Researcher: The target is a bacterial BadM/Rrf2 family transcriptional regulator.

Target sequence: MQVSKTLDYAVRSLTYLSKEPVGRLSIKEISQNQHIPLNYLAKIMRKLVNKGIVQSMVGPEGGYVLRKSPREITLREVYEAIEGDFRMIDCMEKDSICILHENCAQLPVWDKLQISMVKILESTTLEDMLKQKREVM

Starting minibinder sequence: SIDELLAAGPPELRRRLVDRHAEDSREAIAEGDTDGFDPALQRDVLLAIPGITDEEIDYVLSEEDQALAEHARRRVEEERRQ

Folding the sequences together gives this model.
Amino acid sequence: MQVSKTLDYAVRSLTYLSKEPVGRLSIKEISQNQHIPLNYLAKIMRKLVNKGIVQSMVGPEGGYVLRKSPREITLREVYEAIEGDFRMIDCMEKDSICILHENCAQLPVWDKLQISMVKILESTTLEDMLKQKREVM
Amino acid sequence: SIDELLAAGPPELRRRLVDRHAEDSREAIAEGDTDGFDPALQRDVLLAIPGITDEEIDYVLSEEDQALAEHARRRVEEERRQ
Repeated sequence: MQVSKTLDYAVRSLTYLSKEPVGRLSIKEISQNQHIPLNYLAKIMRKLVNKGIVQSMVGPEGGYVLRKSPREITLREVYEAIEGDFRMIDCMEKDSICILHENCAQLPVWDKLQISMVKILESTTLEDMLKQKREVM
Repeated sequence: SIDELLAAGPPELRRRLVDRHAEDSREAIAEGDTDGFDPALQRDVLLAIPGITDEEIDYVLSEEDQALAEHARRRVEEERRQ
């Protein structure tokens, strides 16, 4: 499994928003500071607005704010806003057809891994990531 | 920082960032999200890149214009099929 470019950009944008004292940043400021191409960032922000993670602000300068505290924004919901449902293997897809599904020796292992990884995503917030950056550095 | 590396480093770093702008913009436009497109704003963003040249800015904007034209042609073709 690899973190996509889109998810990387999204997380960088959100953590940058979390650091801003006023909590409001324009798309230009985010693009320049995080080195995310402007039109790609516009796509990402639309997804984050649609999922209720950020709010687009009305006014002369516009901009974005987080809709809730960084400690309330989980990586699970960010991942889902960008990538959709998390799945380890195709057989776990809702509309997947696998004739060996009931007797598949692999599926219990992948299901356990998926549950564990979802738990990590659910328990990790933007605030936790800010703390981790400081500790690692 | 990236800005310090761009200002003092070899021009290759800046060219890579310029290419990233063009590539990612084309990808985003091809996916159909053109509502936030603003060439003047994009020019302002690019102007902030240390050492950037007018040629590099024009390159990115030209790639974006091409992607927009390609997107518009696909939209017209799709509407004719419906």

Modeller: Structures and binding shifts alike are computed rather than measured, reflecting how a model judges each variant's interface.

Researcher: In the first trial, does changing the binder's D to H at position 33 do anything to predicted binding?

Modeller: Yes, it strengthens it. The starting design has no reliable placement on the target, whereas this variant settles with loop residue H33 against target A42 and K43. Either the added ring or the removed negative charge may help. This becomes the working design.

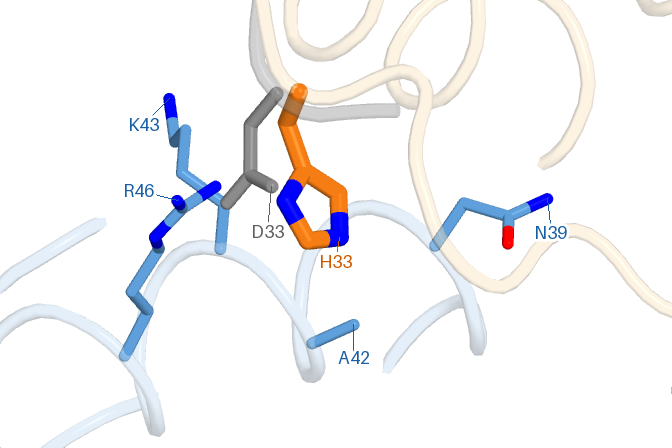
D to H at position 33, with the old side chain gray, the new one orange, and target N39, A42, K43 and R46 blue. Here and below, any dashes link polar atoms that lie close in one sampled model; a bond that most other predictions lack is treated as absent in the text.

Researcher: How would L to M at position 17, D to E at 24 and Q to A at 42 affect engagement?

Modeller: Together they greatly weaken predicted engagement and are dropped. Beforehand, binder L17 has no steady contact, Q42 touches target L38, and binder D24 forms a salt bridge to target K5 and a hydrogen bond to Y9. Afterwards the binder cannot be placed confidently, and no single change can be blamed.

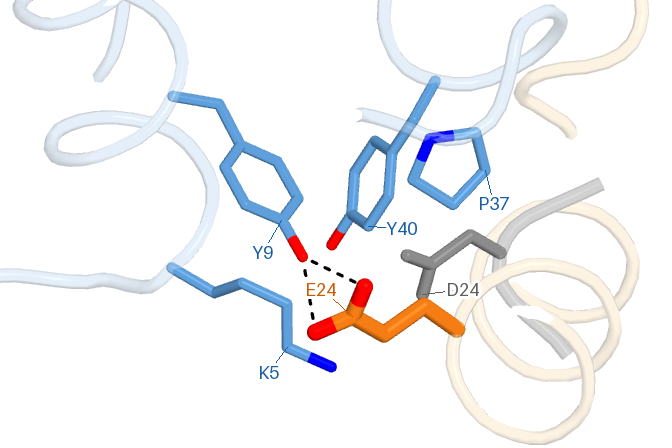
D to E at position 24, with target K5, Y9, P37 and Y40.

Researcher: How would you classify I to P at position 2, H to D at 33 and A to L at 67?

Modeller: As strongly affinity-reducing in the prediction, so H33 stays. In the working design I2 rests on target H35, while binder A67 has no consistent partner. The variant has no dependable pose, plausibly because it undoes the earlier gain at 33, though proline could also disturb helix 1.

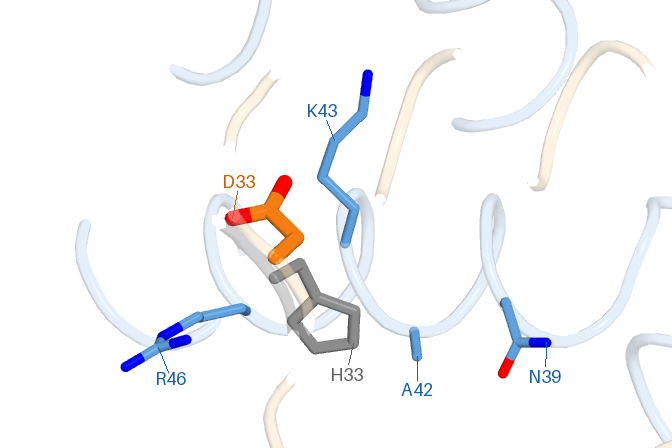
H to D at position 33, overlaid on the earlier pose, with target N39, A42, K43 and R46.

Researcher: How does binding shift, if at all, with H to Y at position 21, S to P at 25 and E to D at 64?

Modeller: Predicted binding shifts far downward, and the set is discarded. Binder H21 lies against target P37, and binder S25 and E64 hydrogen-bond to target N39, but the variant finds no clear placement. Proline inside helix 2 is a suspect because it breaks backbone hydrogen bonding, though its effect isn't isolated.

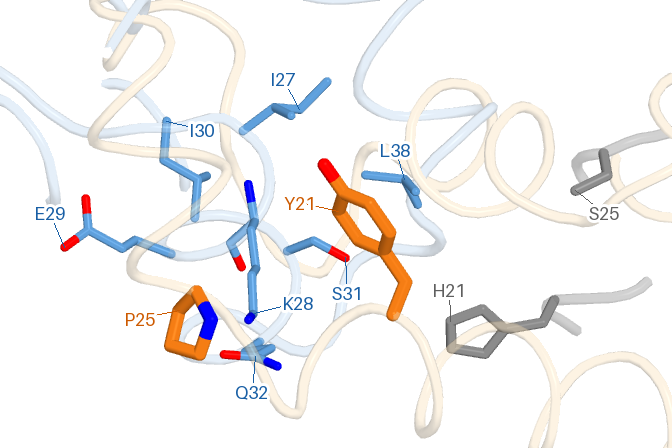
H to Y at position 21 and S to P at 25, overlaid on the earlier pose, with target I27 through Q32 and L38.

Researcher: Do R to Q at position 20, G to Y at 36 and D to E at 44 do anything to binding?

Modeller: Yes, they strengthen predicted binding, and all are kept. Position 20 trades packing on target P37 for a hydrogen bond to Y9. In the binder's loop, Y36 meets target I27, L38 and A42 and makes a backbone hydrogen bond with N39, where glycine has no steady contact. Binder E44 keeps aspartate's salt bridge to target K28 and backbone hydrogen bond with Q32, adding packing against K28.

Elsewhere, binder L17 reaches target H35 and binder E27 pairs with target K43, while binder S25 loses its bond to target N39. The credit can't be divided among the changes.

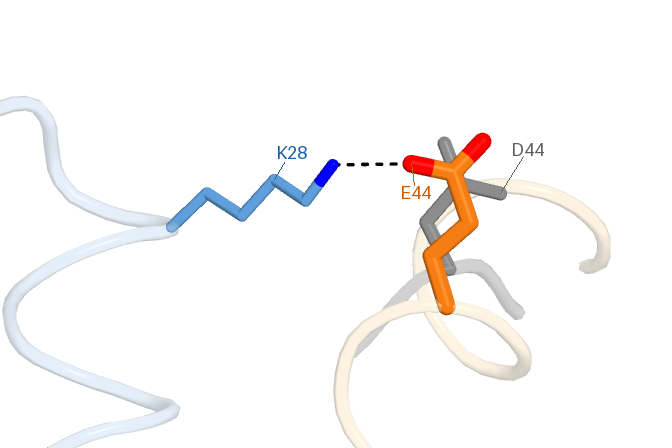
D to E at position 44, with target K28.

Researcher: How would Y to R at position 59 alter engagement?

Modeller: It greatly strengthens modelled engagement and joins the working design. Neither side chain at this helix 4 position steadily touches the target. Binder S25 gains packing on target P37 and binder E27 loses packing on target Y40, but those contacts don't explain so large a gain.

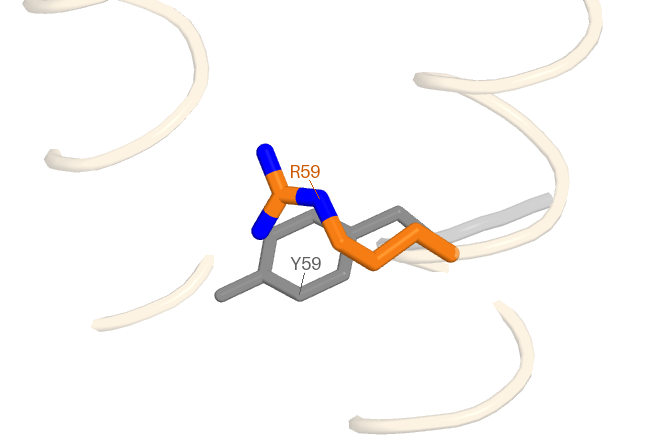
Y to R at position 59, with no target residue near enough to draw.

Researcher: Is E to L at position 44 affinity-enhancing, affinity-reducing or neutral?

Modeller: It is predicted to be sharply affinity-reducing, so E44 stays. Leucine on helix 3 cannot reproduce glutamate's salt bridge to target K28, and the binder loses its defined pose. Packing alone seems insufficient beside this lysine.

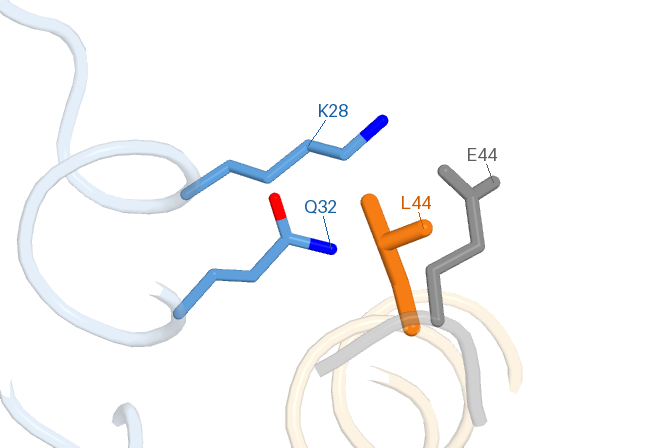
E to L at position 44, overlaid on the earlier pose, with target K28 and Q32.

Researcher: Can you tell me how binding shifts with L to Q at position 17?

Modeller: Computed binding shifts steeply downward, so leucine remains. On helix 2, glutamine replaces packing against target H35 with a hydrogen bond to it, while binder I2, D3 and I49 all lose contact with that histidine. Leucine probably organizes a largely nonpolar cluster around the ring, which the new bond cannot make up for.

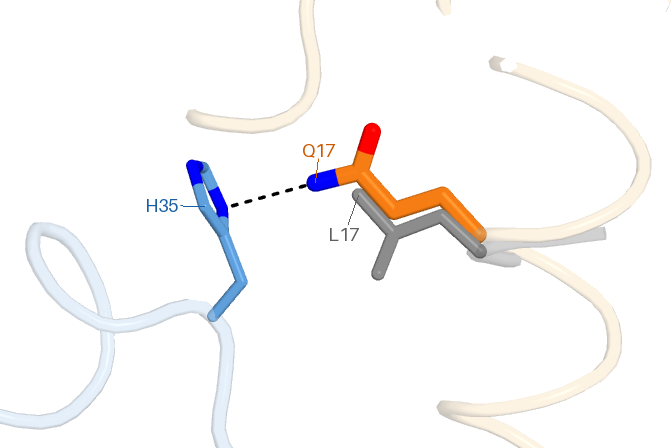
L to Q at position 17, with target H35.

Researcher: Does Q to N at position 42 do anything to binding at all?

Modeller: Not really, it's about neutral in the prediction, and the working design keeps Q42. Glutamine on helix 3 rests against target L38, whereas the shorter asparagine only grazes it. Close packing here appears dispensable.

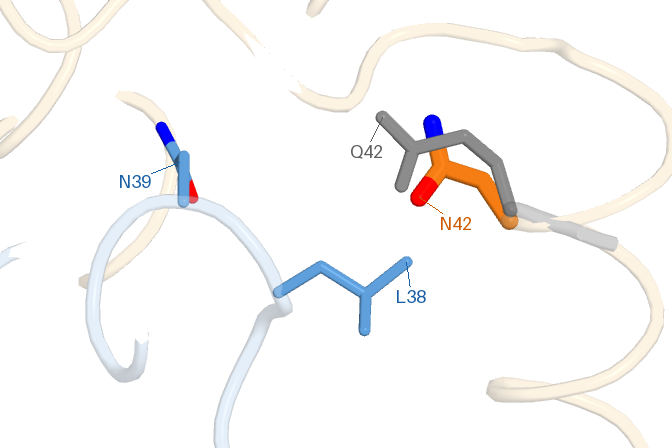
Q to N at position 42, with target L38 and N39.

Researcher: What would A to L at position 28 do to engagement?

Modeller: It severely weakens predicted engagement and is set aside. Alanine on helix 2 sits against target N39 and Y40, and with leucine no convincing placement emerges. The space is probably too tight for the larger side chain.

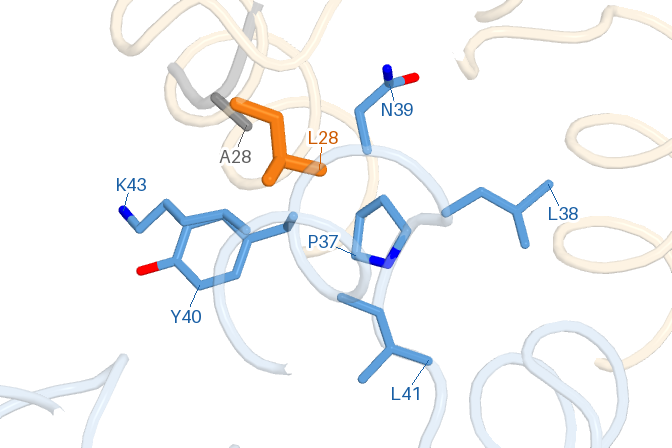
A to L at position 28, overlaid on the earlier pose, with target P37 through L41 and K43.

Researcher: How would you classify Q to L at position 42?

Modeller: As strongly affinity-reducing in the model, so Q42 stays. Glutamine touches target L38, yet leucine, a seemingly natural partner, leaves the pose uncertain. Since asparagine is tolerated, a polar amide may matter here, though the contacts don't show why.

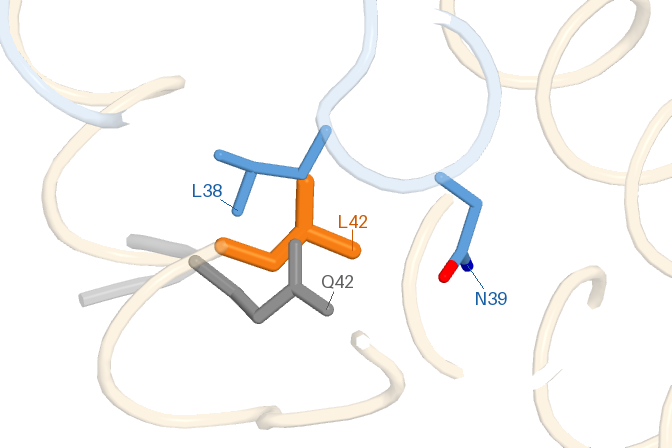
Q to L at position 42, with target L38 and N39.

Researcher: Which way, if any, does binding move with H to N at position 21, E to A at 27 and L to F at 41?

Modeller: Predicted binding moves far downward, and none is kept. In the working design, H21 touches target P37, binder E27 now pairs with target K5, and binder L41 lies against target K28 and L38. The variant has no reliable pose; the lost ring, lost charge or added bulk could each contribute.

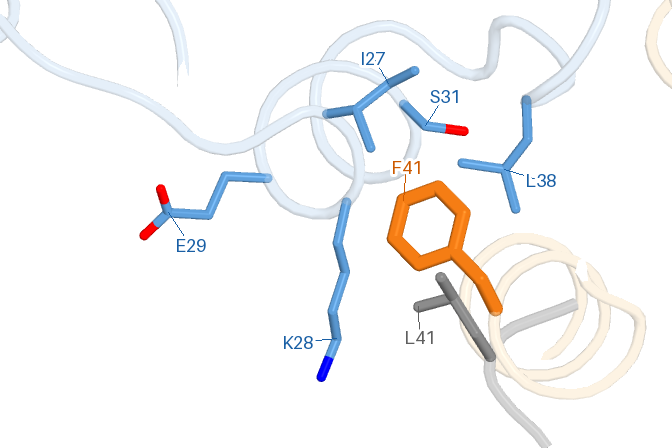
L to F at position 41, overlaid on the earlier pose, with target I27, K28, E29, S31 and L38.

Researcher: Do D to E at position 24, H to D at 33 and A to F at 48 affect binding?

Modeller: Yes, they greatly weaken predicted binding and are dropped. Binder D24 nestles among target K5, Y9, P37 and Y40, binder H33 engages target N39, K43 and R46, and binder A48 touches target Q32. With the changes, placement becomes uncertain. Aspartate at 33 has already fared worse than histidine, so this says little about the other substitutions.

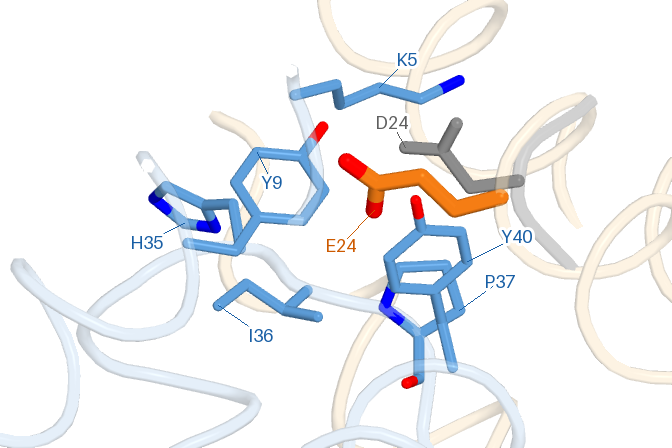
D to E at position 24, overlaid on the earlier pose, with target K5, Y9, H35, I36, P37 and Y40.

Researcher: How would Q to Y at position 20 affect engagement?

Modeller: It weakens modelled engagement drastically, so Q20 remains. By now this helix 2 glutamine only brushes target K5 and Y9, yet tyrosine leaves no settled pose. Since long, flexible arginine fits here earlier, the rigid ring may be the difficulty.

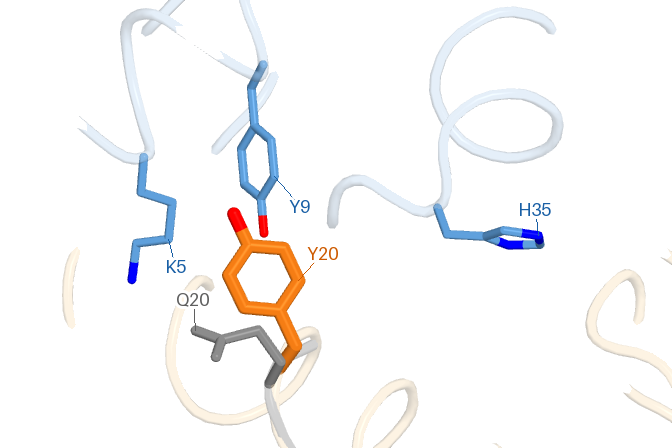
Q to Y at position 20, overlaid on the earlier pose, with target K5, Y9 and H35.

Researcher: Is E to D at position 27 affinity-enhancing, affinity-reducing or neutral?

Modeller: Affinity-reducing, by the prediction, so E27 stays. Glutamate reaches from helix 2 to form a salt bridge with target K5, while aspartate makes no lasting contact. The charge is the same, so the shorter reach is the likely cause.

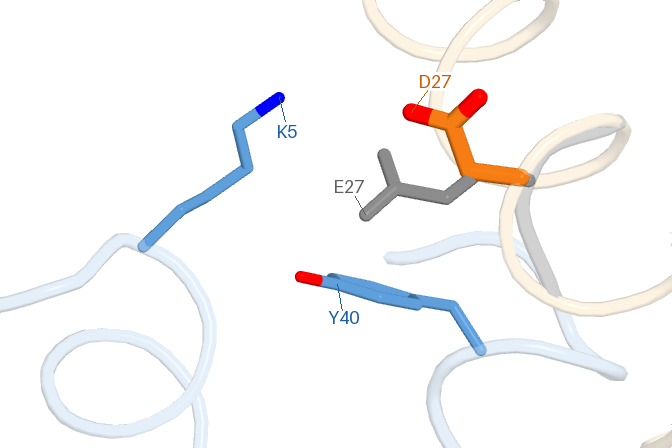
E to D at position 27, with target K5 and Y40.

Researcher: How does binding shift, if at all, with E to Y at position 44?

Modeller: Expected binding shifts far downward, and glutamate is retained. Its contacts with target K28 and Q32 give way to an uncertain pose. Aspartate and glutamate both pair with that lysine, while leucine and tyrosine both fare badly, suggesting that negative charge matters here.

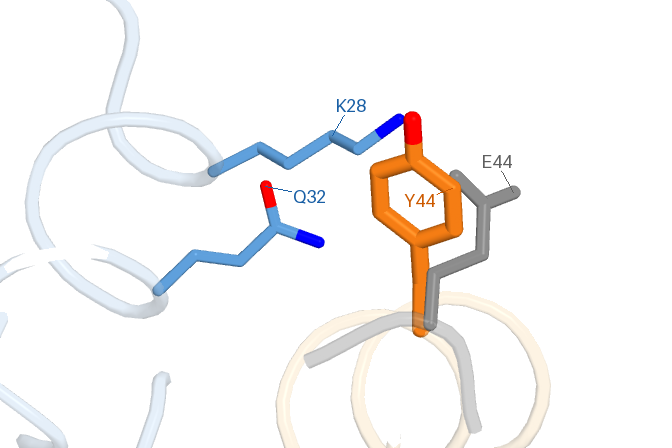
E to Y at position 44, overlaid on the earlier pose, with target K28 and Q32.

Researcher: Which design comes out best overall?

Modeller: The one carrying D to H at position 33, R to Q at 20, G to Y at 36, D to E at 44 and Y to R at 59. Its modelled interface is confident, and its predicted binding is far better than the starting design's.

Final sequence: SIDELLAAGPPELRRRLVDQHAEDSREAIAEGHTDYFDPALQREVLLAIPGITDEEIDRVLSEEDQALAEHARRRVEEERRQ

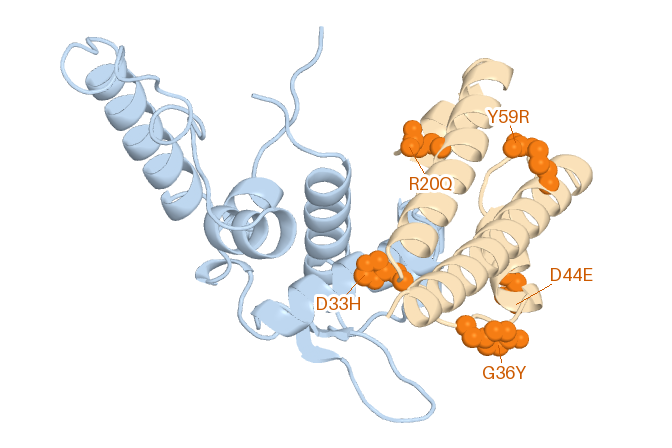
The final complex, with the target pale blue, the binder pale orange, and side chains that differ from the start as orange spheres.

Researcher: What does this target want from a binder?

Modeller: The predictions favor acids that reach its lysines: binder E44 for target K28, and binder E27, alongside D24, for target K5. Binder E31 and D35 also pair with target K43 and R46 respectively, though neither is varied. For packing, they favor nonpolar L17 against target H35, small A28 against target N39 and Y40, and histidine over aspartate at binder position 33, beside target K43. They also prefer an amide at binder position 42 and arginine at 59, for reasons the contacts leave open.

In the binder, they argue against removing the charge at 44, shortening 27, making 17 polar, enlarging 28, or placing tyrosine at 20 or leucine at 42.